# Nanobody design against Hyphomicrobium SoxY

The target was SoxY from Hyphomicrobium, a carrier protein in thiosulfate oxidation. The site consisted mostly of strands, where exposed backbone and hydrophobic patches lay among charged side chains.

Target sequence: MLDRRTFLLHASAAAALMVLLDGVRAEAAAEESAEFKASLEALLGKATPQEAGLMLDLPESVDNGDYVPVALAVDSSMTPESYVEAVHLLSTANPRAAVATFRFTLLSGKARVTSRMRLAKTQDVVAIAELSDGRILMTRRKVDVKVGGCGI

Starting nanobody (VHH): QVQLQESGGGLVQPGGSLRLSCAASGFTFKDYFMSWVRQAPGEGREWVSFIGPITGSTYYADSVKGRFTIARDNVKNTLYLLMDSLKSDDTAVYYCAKLGSGSDDDDPDYWGQGTQVTVSS

Structure prediction before any mutation:
């Protein structure tokens, strides 16, 4: 079976500097699962997501994928004219791509979450926010995972 | 009780720089999202930047990205906004904010009194 953890990020045309950058790109993310791609397509539909307005705070590296802290915030005033309906967390390589969905109402008044998640391996975590005015916001962060967390 | 005290505003020429500070007390500073919010005359409040509690991950509004830098000092309980390449559109009152989480309904947002930044030639 091929070992996904040995992927080097594509070395740029600056080959003379690639040795100096090995530590910077130490852990490549796993290949994106078919389940992730399907989940992302279902959430985006035909929308073109905007990167502005959604912040995802995740460690760059964790030793134990069973407990990965996560925080997120959406740039929203939470008014009847525009508020956050939901934020979805997807993993690109866990057995189940949909990690969590946080739903918001005007009564909650806050578009921010602090929580925990599990990551099976080094991968990206993708956050997708659905706003009441039809905008979709999206951001992604890579997390380097030394011991995977989605096992039993 | 939560206290947030902004400082460092002032008058500056276009292309200039300022450093805003926000001294925080009355809460466990490191555990919270912190933010800068600005309000120009006659306008609503605009989120400028956020900084997260876990690793200090940052977000910037498109209008300031590449020019402004948010930072936090969890030892001194101080939030900063480093503002470079200032434009007239950056003229506003800048507020420091301690942000609550949507997962805890008893965790309201708190705001400072603001510091004025004026960019004019």

Numbering is sequential along each chain and follows no antibody scheme. Initially, the binder's CDR1 and CDR2 covered the region around target Met55, Asp57 and Ala71, while CDR3 met target Lys110, Arg112 and Thr114. All structures and binding effects were computed, not measured.

## Phe50Arg + Ser57Glu

Predicted binding was far weaker with Phe50Arg + Ser57Glu in CDR2. Binder Phe50 had rested against target Ala73 and Asp75, and binder Ser57 had hydrogen-bonded to target Asp57. The variant could not be placed reliably, so repulsion between glutamate and that aspartate is only a possible explanation.

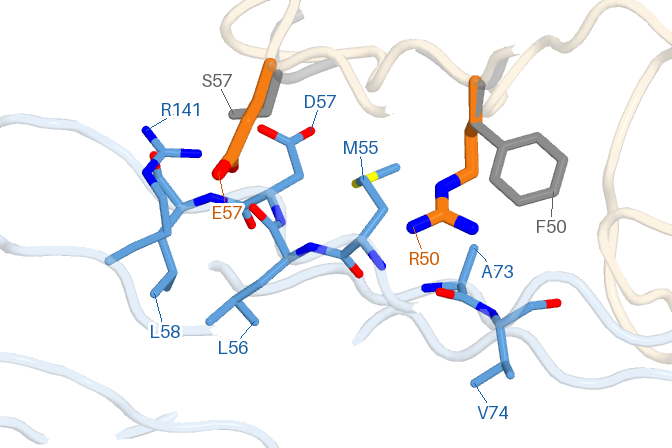
Phe50Arg + Ser57Glu overlaid on the earlier pose, with old side chains gray, new ones orange and target residues, including Asp57 and Ala73, blue. Only one of the repeated predictions is pictured each time, with dashes for its possible hydrogen bonds; a bond that most other predictions lack is treated as absent in the text.

## Ser57Asp + Gly100Lys

Ser57Asp + Gly100Lys was predicted to weaken binding sharply, so the starting design stayed. An acid again replaced the serine bonded to target Asp57, while lysine replaced a CDR3 glycine whose backbone bonded to target Arg112. Either could have brought like charges together, but no dependable pose emerged.

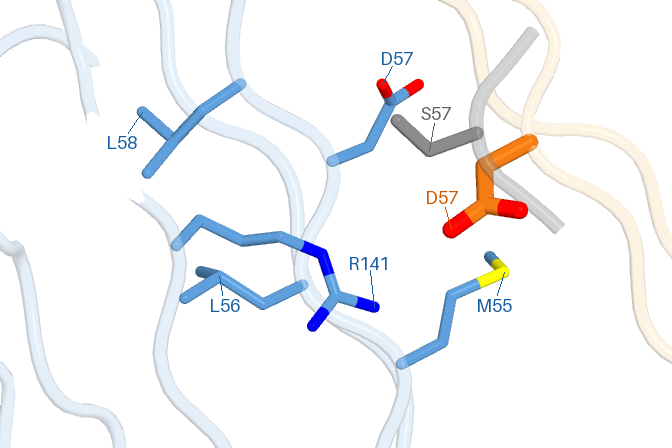
Ser57Asp near target Met55, Asp57 and Arg141.

## Ser57Met

Ser57Met left predicted affinity essentially unchanged and was not kept. Methionine traded the hydrogen bond to target Asp57 for packing against target Met55, Asp57 and Arg141, suggesting that this bond was replaceable.

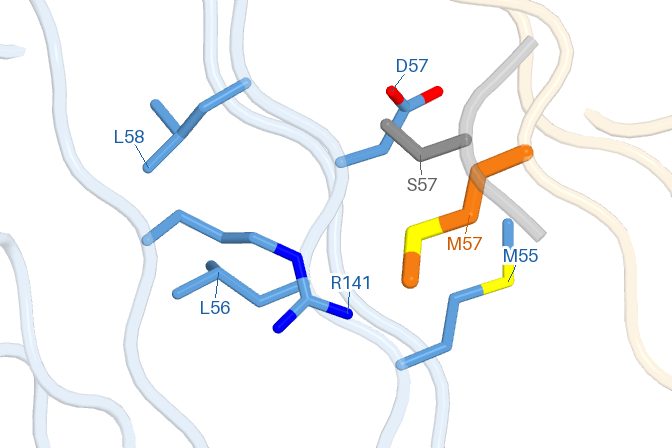
Ser57Met beside target Met55, Asp57 and Arg141.

## Gly52Leu + Gly102Ser

Predicted affinity rose with Gly52Leu + Gly102Ser, which became the best design so far. In CDR2, leucine leaned on target Asp57, which glycine had only grazed. In CDR3, serine kept the main-chain hydrogen bond with target Arg112, added side-chain bonds to the backbone of target Lys110 and Arg112, and touched target Phe104. Either mutation may have helped by filling empty space.

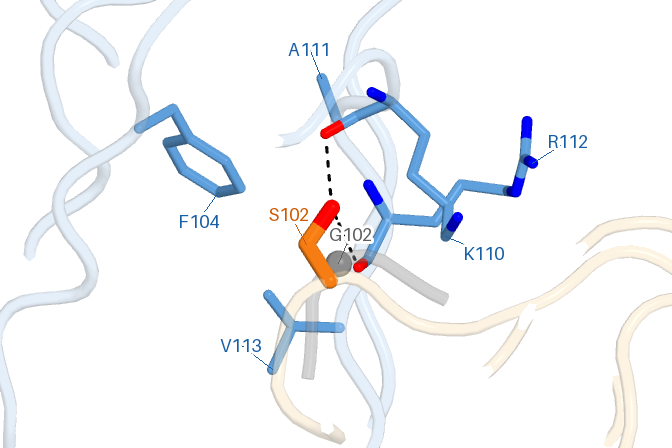
Gly102Ser with target Phe104, Lys110 and Arg112.

## Ser101Glu + Ser103Glu

Adding Ser101Glu + Ser103Glu in CDR3 strengthened predicted binding, and both were carried forward. Each serine had hydrogen-bonded to the backbone of target Thr114. Binder Glu101 kept that bond and also engaged the threonine's side chain, whereas Glu103 merely brushed target Val113. Elsewhere, binder Leu52 gained contact with target Met55 and Ala71, and binder Phe33 with target Val113.

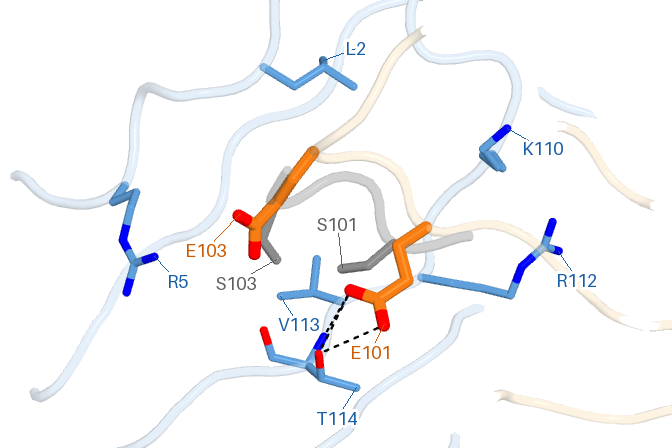
Ser101Glu + Ser103Glu near target Arg112, Val113 and Thr114.

## Glu101Ser + Ser102Gly

The double reversion Glu101Ser + Ser102Gly lowered predicted affinity. Binder Ser101 held only the backbone of target Thr114, and Gly102 retained only its main-chain bond with target Arg112. The recent packing gains of binder Phe33 and Leu52 also vanished, so the cost may have extended beyond CDR3.

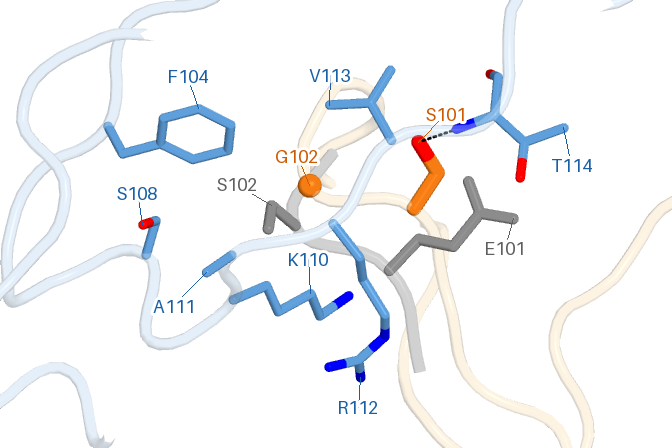
Glu101Ser + Ser102Gly with target Phe104, Arg112 and Thr114.

## Leu52Phe + Ser102Thr

With Leu52Phe + Ser102Thr, predicted binding was much weaker than for the best design so far. Phenylalanine reached target Leu72 and Ala73 while binder Phe33 lost them, hinting that the rings competed for room. Threonine lacked serine's bonds to the backbone of target Lys110 and Ala111.

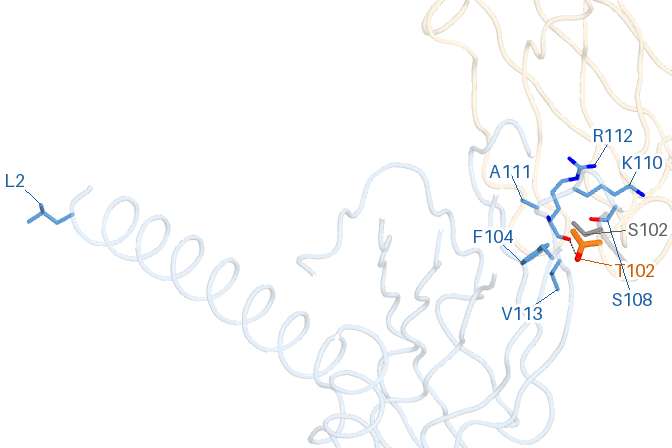
Ser102Thr beside target Phe104, Lys110 and Ala111.

## Leu99Asp + Glu103Val

Predicted affinity fell steeply with Leu99Asp + Glu103Val in CDR3. Leucine had lain against target Arg112, and aspartate formed salt bridges with both it and target Lys110. Valine, like glutamate, hardly reached target Val113. The binder shifted, however, and its Phe33 and Leu52 lost packing, which may have outweighed the new charge pairs.

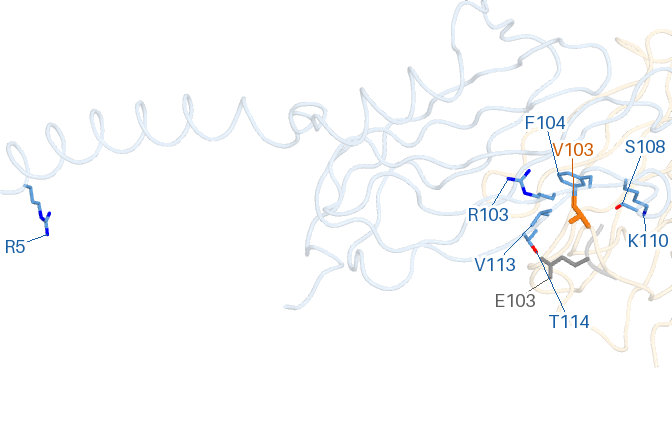
Glu103Val near target Arg103, Phe104 and Val113.

## Tyr59Phe + Asp109Trp

Tyr59Phe + Asp109Trp was predicted to weaken binding greatly. It removed the CDR2 hydroxyl that bonded to target Arg141 and the backbone of target Leu56, along with the CDR3 salt bridge to target Arg112. Either loss could have mattered, but the pose was too uncertain to interpret.

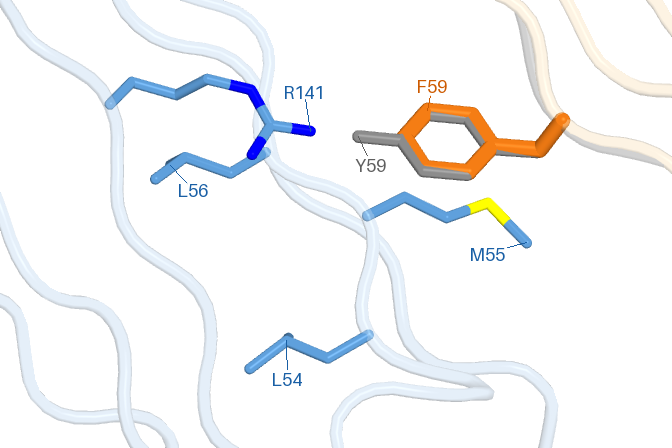
Tyr59Phe overlaid on the earlier pose, near target Met55, Leu56 and Arg141.

## Glu103Tyr

Glu103Tyr alone made predicted binding stronger and joined the best design so far. Where glutamate had skimmed target Val113, tyrosine settled against target Phe102 and Val113 and hydrogen-bonded to the backbone of target Arg103. A ring tipped with a hydroxyl probably suited this hydrophobic patch bordered by backbone.

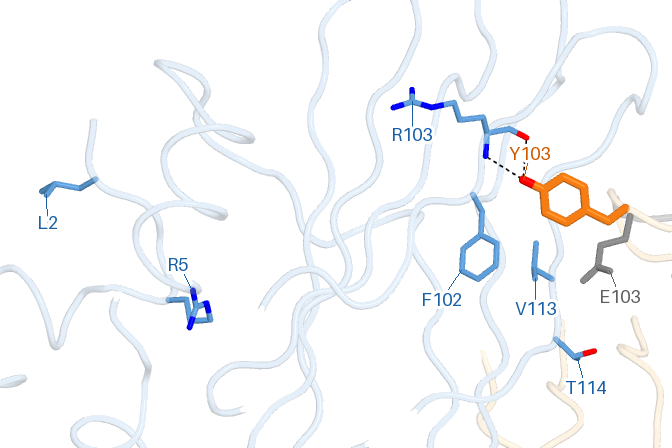
Glu103Tyr with target Phe102, Arg103 and Val113.

## Tyr59Arg + Glu101Ser

Predicted binding was weaker after Tyr59Arg + Glu101Ser. Arginine stayed against target Met55 but lost tyrosine's hydrogen bonds. Serine bonded to the backbone of target Arg112 and Thr114 but gave up the bond to the threonine's side chain. Packing by binder Phe33 and Leu52 again diminished.

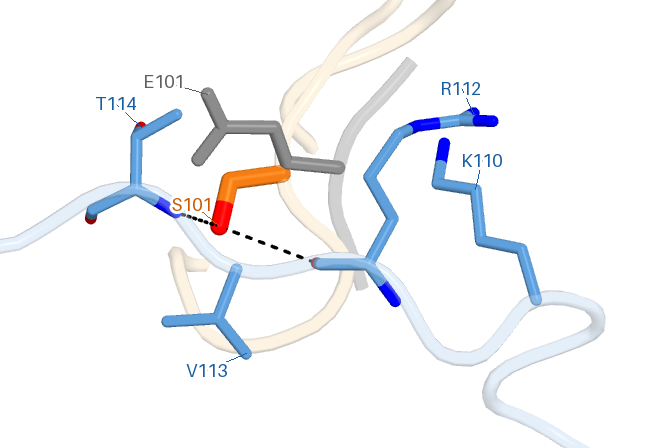
Glu101Ser beside target Arg112 and Thr114.

## Glu101Ser + Asp105Glu

Glu101Ser + Asp105Glu brought a large fall in predicted affinity. Serine lost glutamate's hydrogen bonds to target Thr114 and made only glancing contacts. Binder position 105, also in CDR3, had no stable target contact with either acid, so the contacts do not fully explain the size of the drop.

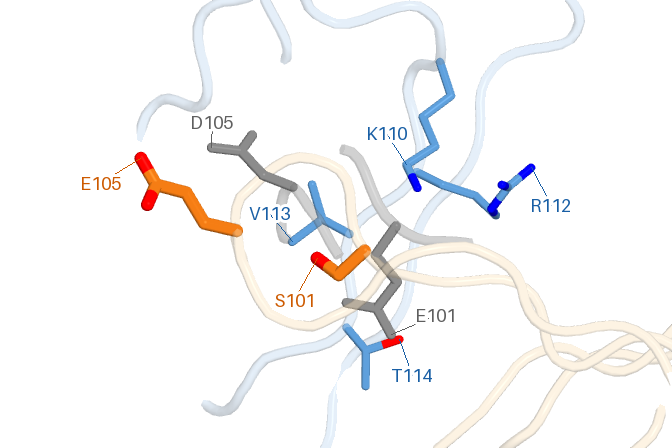
Glu101Ser + Asp105Glu with target Lys110, Arg112 and Thr114.

## Ile54Phe + Tyr103Val

The Ile54Phe + Tyr103Val variant had far weaker predicted binding. In a shifted pose, the CDR2 phenylalanine met target Leu58 and Pro59 but lost isoleucine's contacts with target Val70 and Ala71. Valine kept none of tyrosine's interactions. A new salt bridge from binder Glu101 to target Arg116 apparently could not compensate.

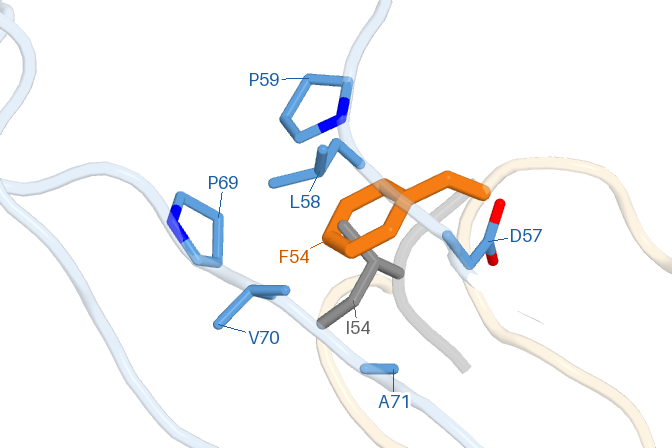
Ile54Phe among target Pro59, Pro69, Val70 and Ala71.

## Leu52Ile + Ile54Phe

Predicted affinity dropped sharply with Leu52Ile + Ile54Phe. Together, the original side chains had covered target Met55, Asp57 and Pro69 through Ala71. Altered branching and a bulkier ring may have spoiled this fit, though there was no trustworthy pose to confirm it.

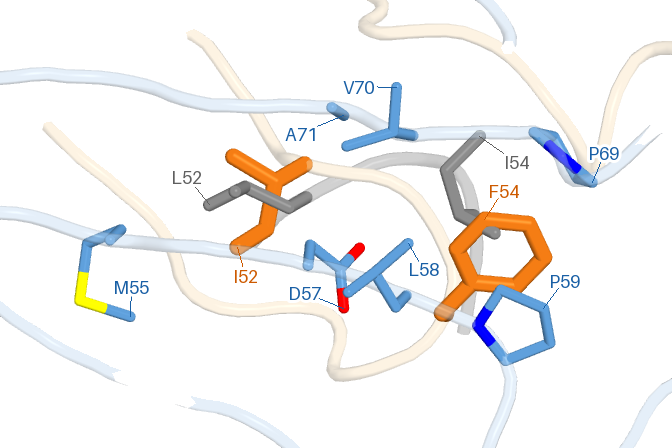
Leu52Ile + Ile54Phe with target Met55, Asp57 and Ala71.

## Phe50Ile + Ser102Gln

Phe50Ile + Ser102Gln was predicted to strengthen binding and was kept. Isoleucine preserved phenylalanine's contact with target Met55. Glutamine exchanged serine's side-chain bonds to the target backbone for a hydrogen bond to target Ser108, while still touching target Phe104 and pairing main chains with target Arg112. Its longer reach may have helped, but neither mutation was tested alone.

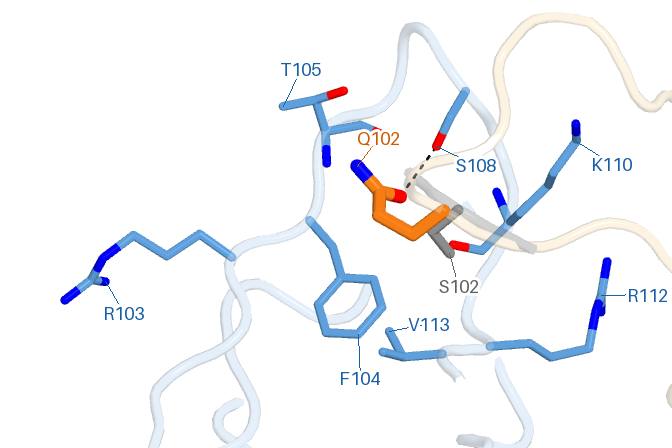
Ser102Gln near target Phe104, Ser108 and Arg112.

## Phe50Ile + Gly52Leu + Ser101Glu + Gly102Gln + Ser103Tyr

The best design overall carried these mutations, and its predicted binding was far stronger than the starting nanobody's, with a confidently modelled interface.

Final sequence: QVQLQESGGGLVQPGGSLRLSCAASGFTFKDYFMSWVRQAPGEGREWVSIILPITGSTYYADSVKGRFTIARDNVKNTLYLLMDSLKSDDTAVYYCAKLGEQYDDDDPDYWGQGTQVTVSS

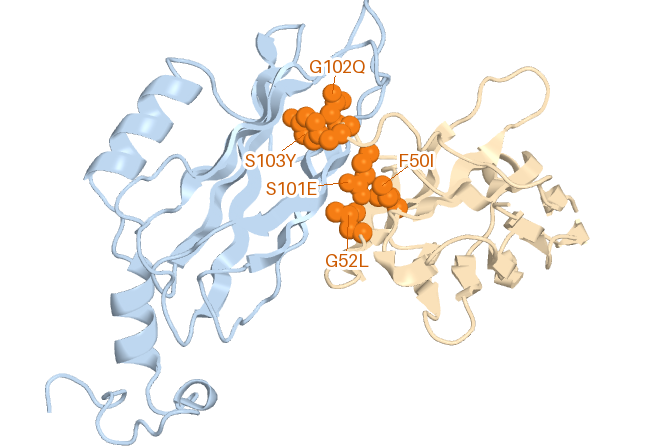
The final complex, with the target pale blue, the binder pale orange and side chains that differ from the start as orange spheres.

## What SoxY wants from a binder

Around target Met55 and Ala71, the predictions favored aliphatic side chains at binder positions 50, 52 and 54, alongside Phe33. Binder Thr55 and Ser57 offered hydroxyls to target Asp57, although methionine was tolerated at 57, and binder Tyr59 supplied both packing and hydrogen bonds.

In CDR3, the favored combination was glutamate at 101 for target Thr114, a neutral polar side chain such as glutamine at 102 for target Ser108, and tyrosine at 103 for target Phe102 and Val113. Only the tyrosine's benefit was isolated. Binder Leu99, Gly100 and Asp109 held target Arg112 through packing, a backbone hydrogen bond and a salt bridge, respectively.

The predictions disfavored variants with acids at binder positions 57 or 99, phenylalanine at 52 or 54, a return to serine at 101, or replacement of Tyr59 or Asp109. All of these came from paired mutations, so each individual warning remains tentative.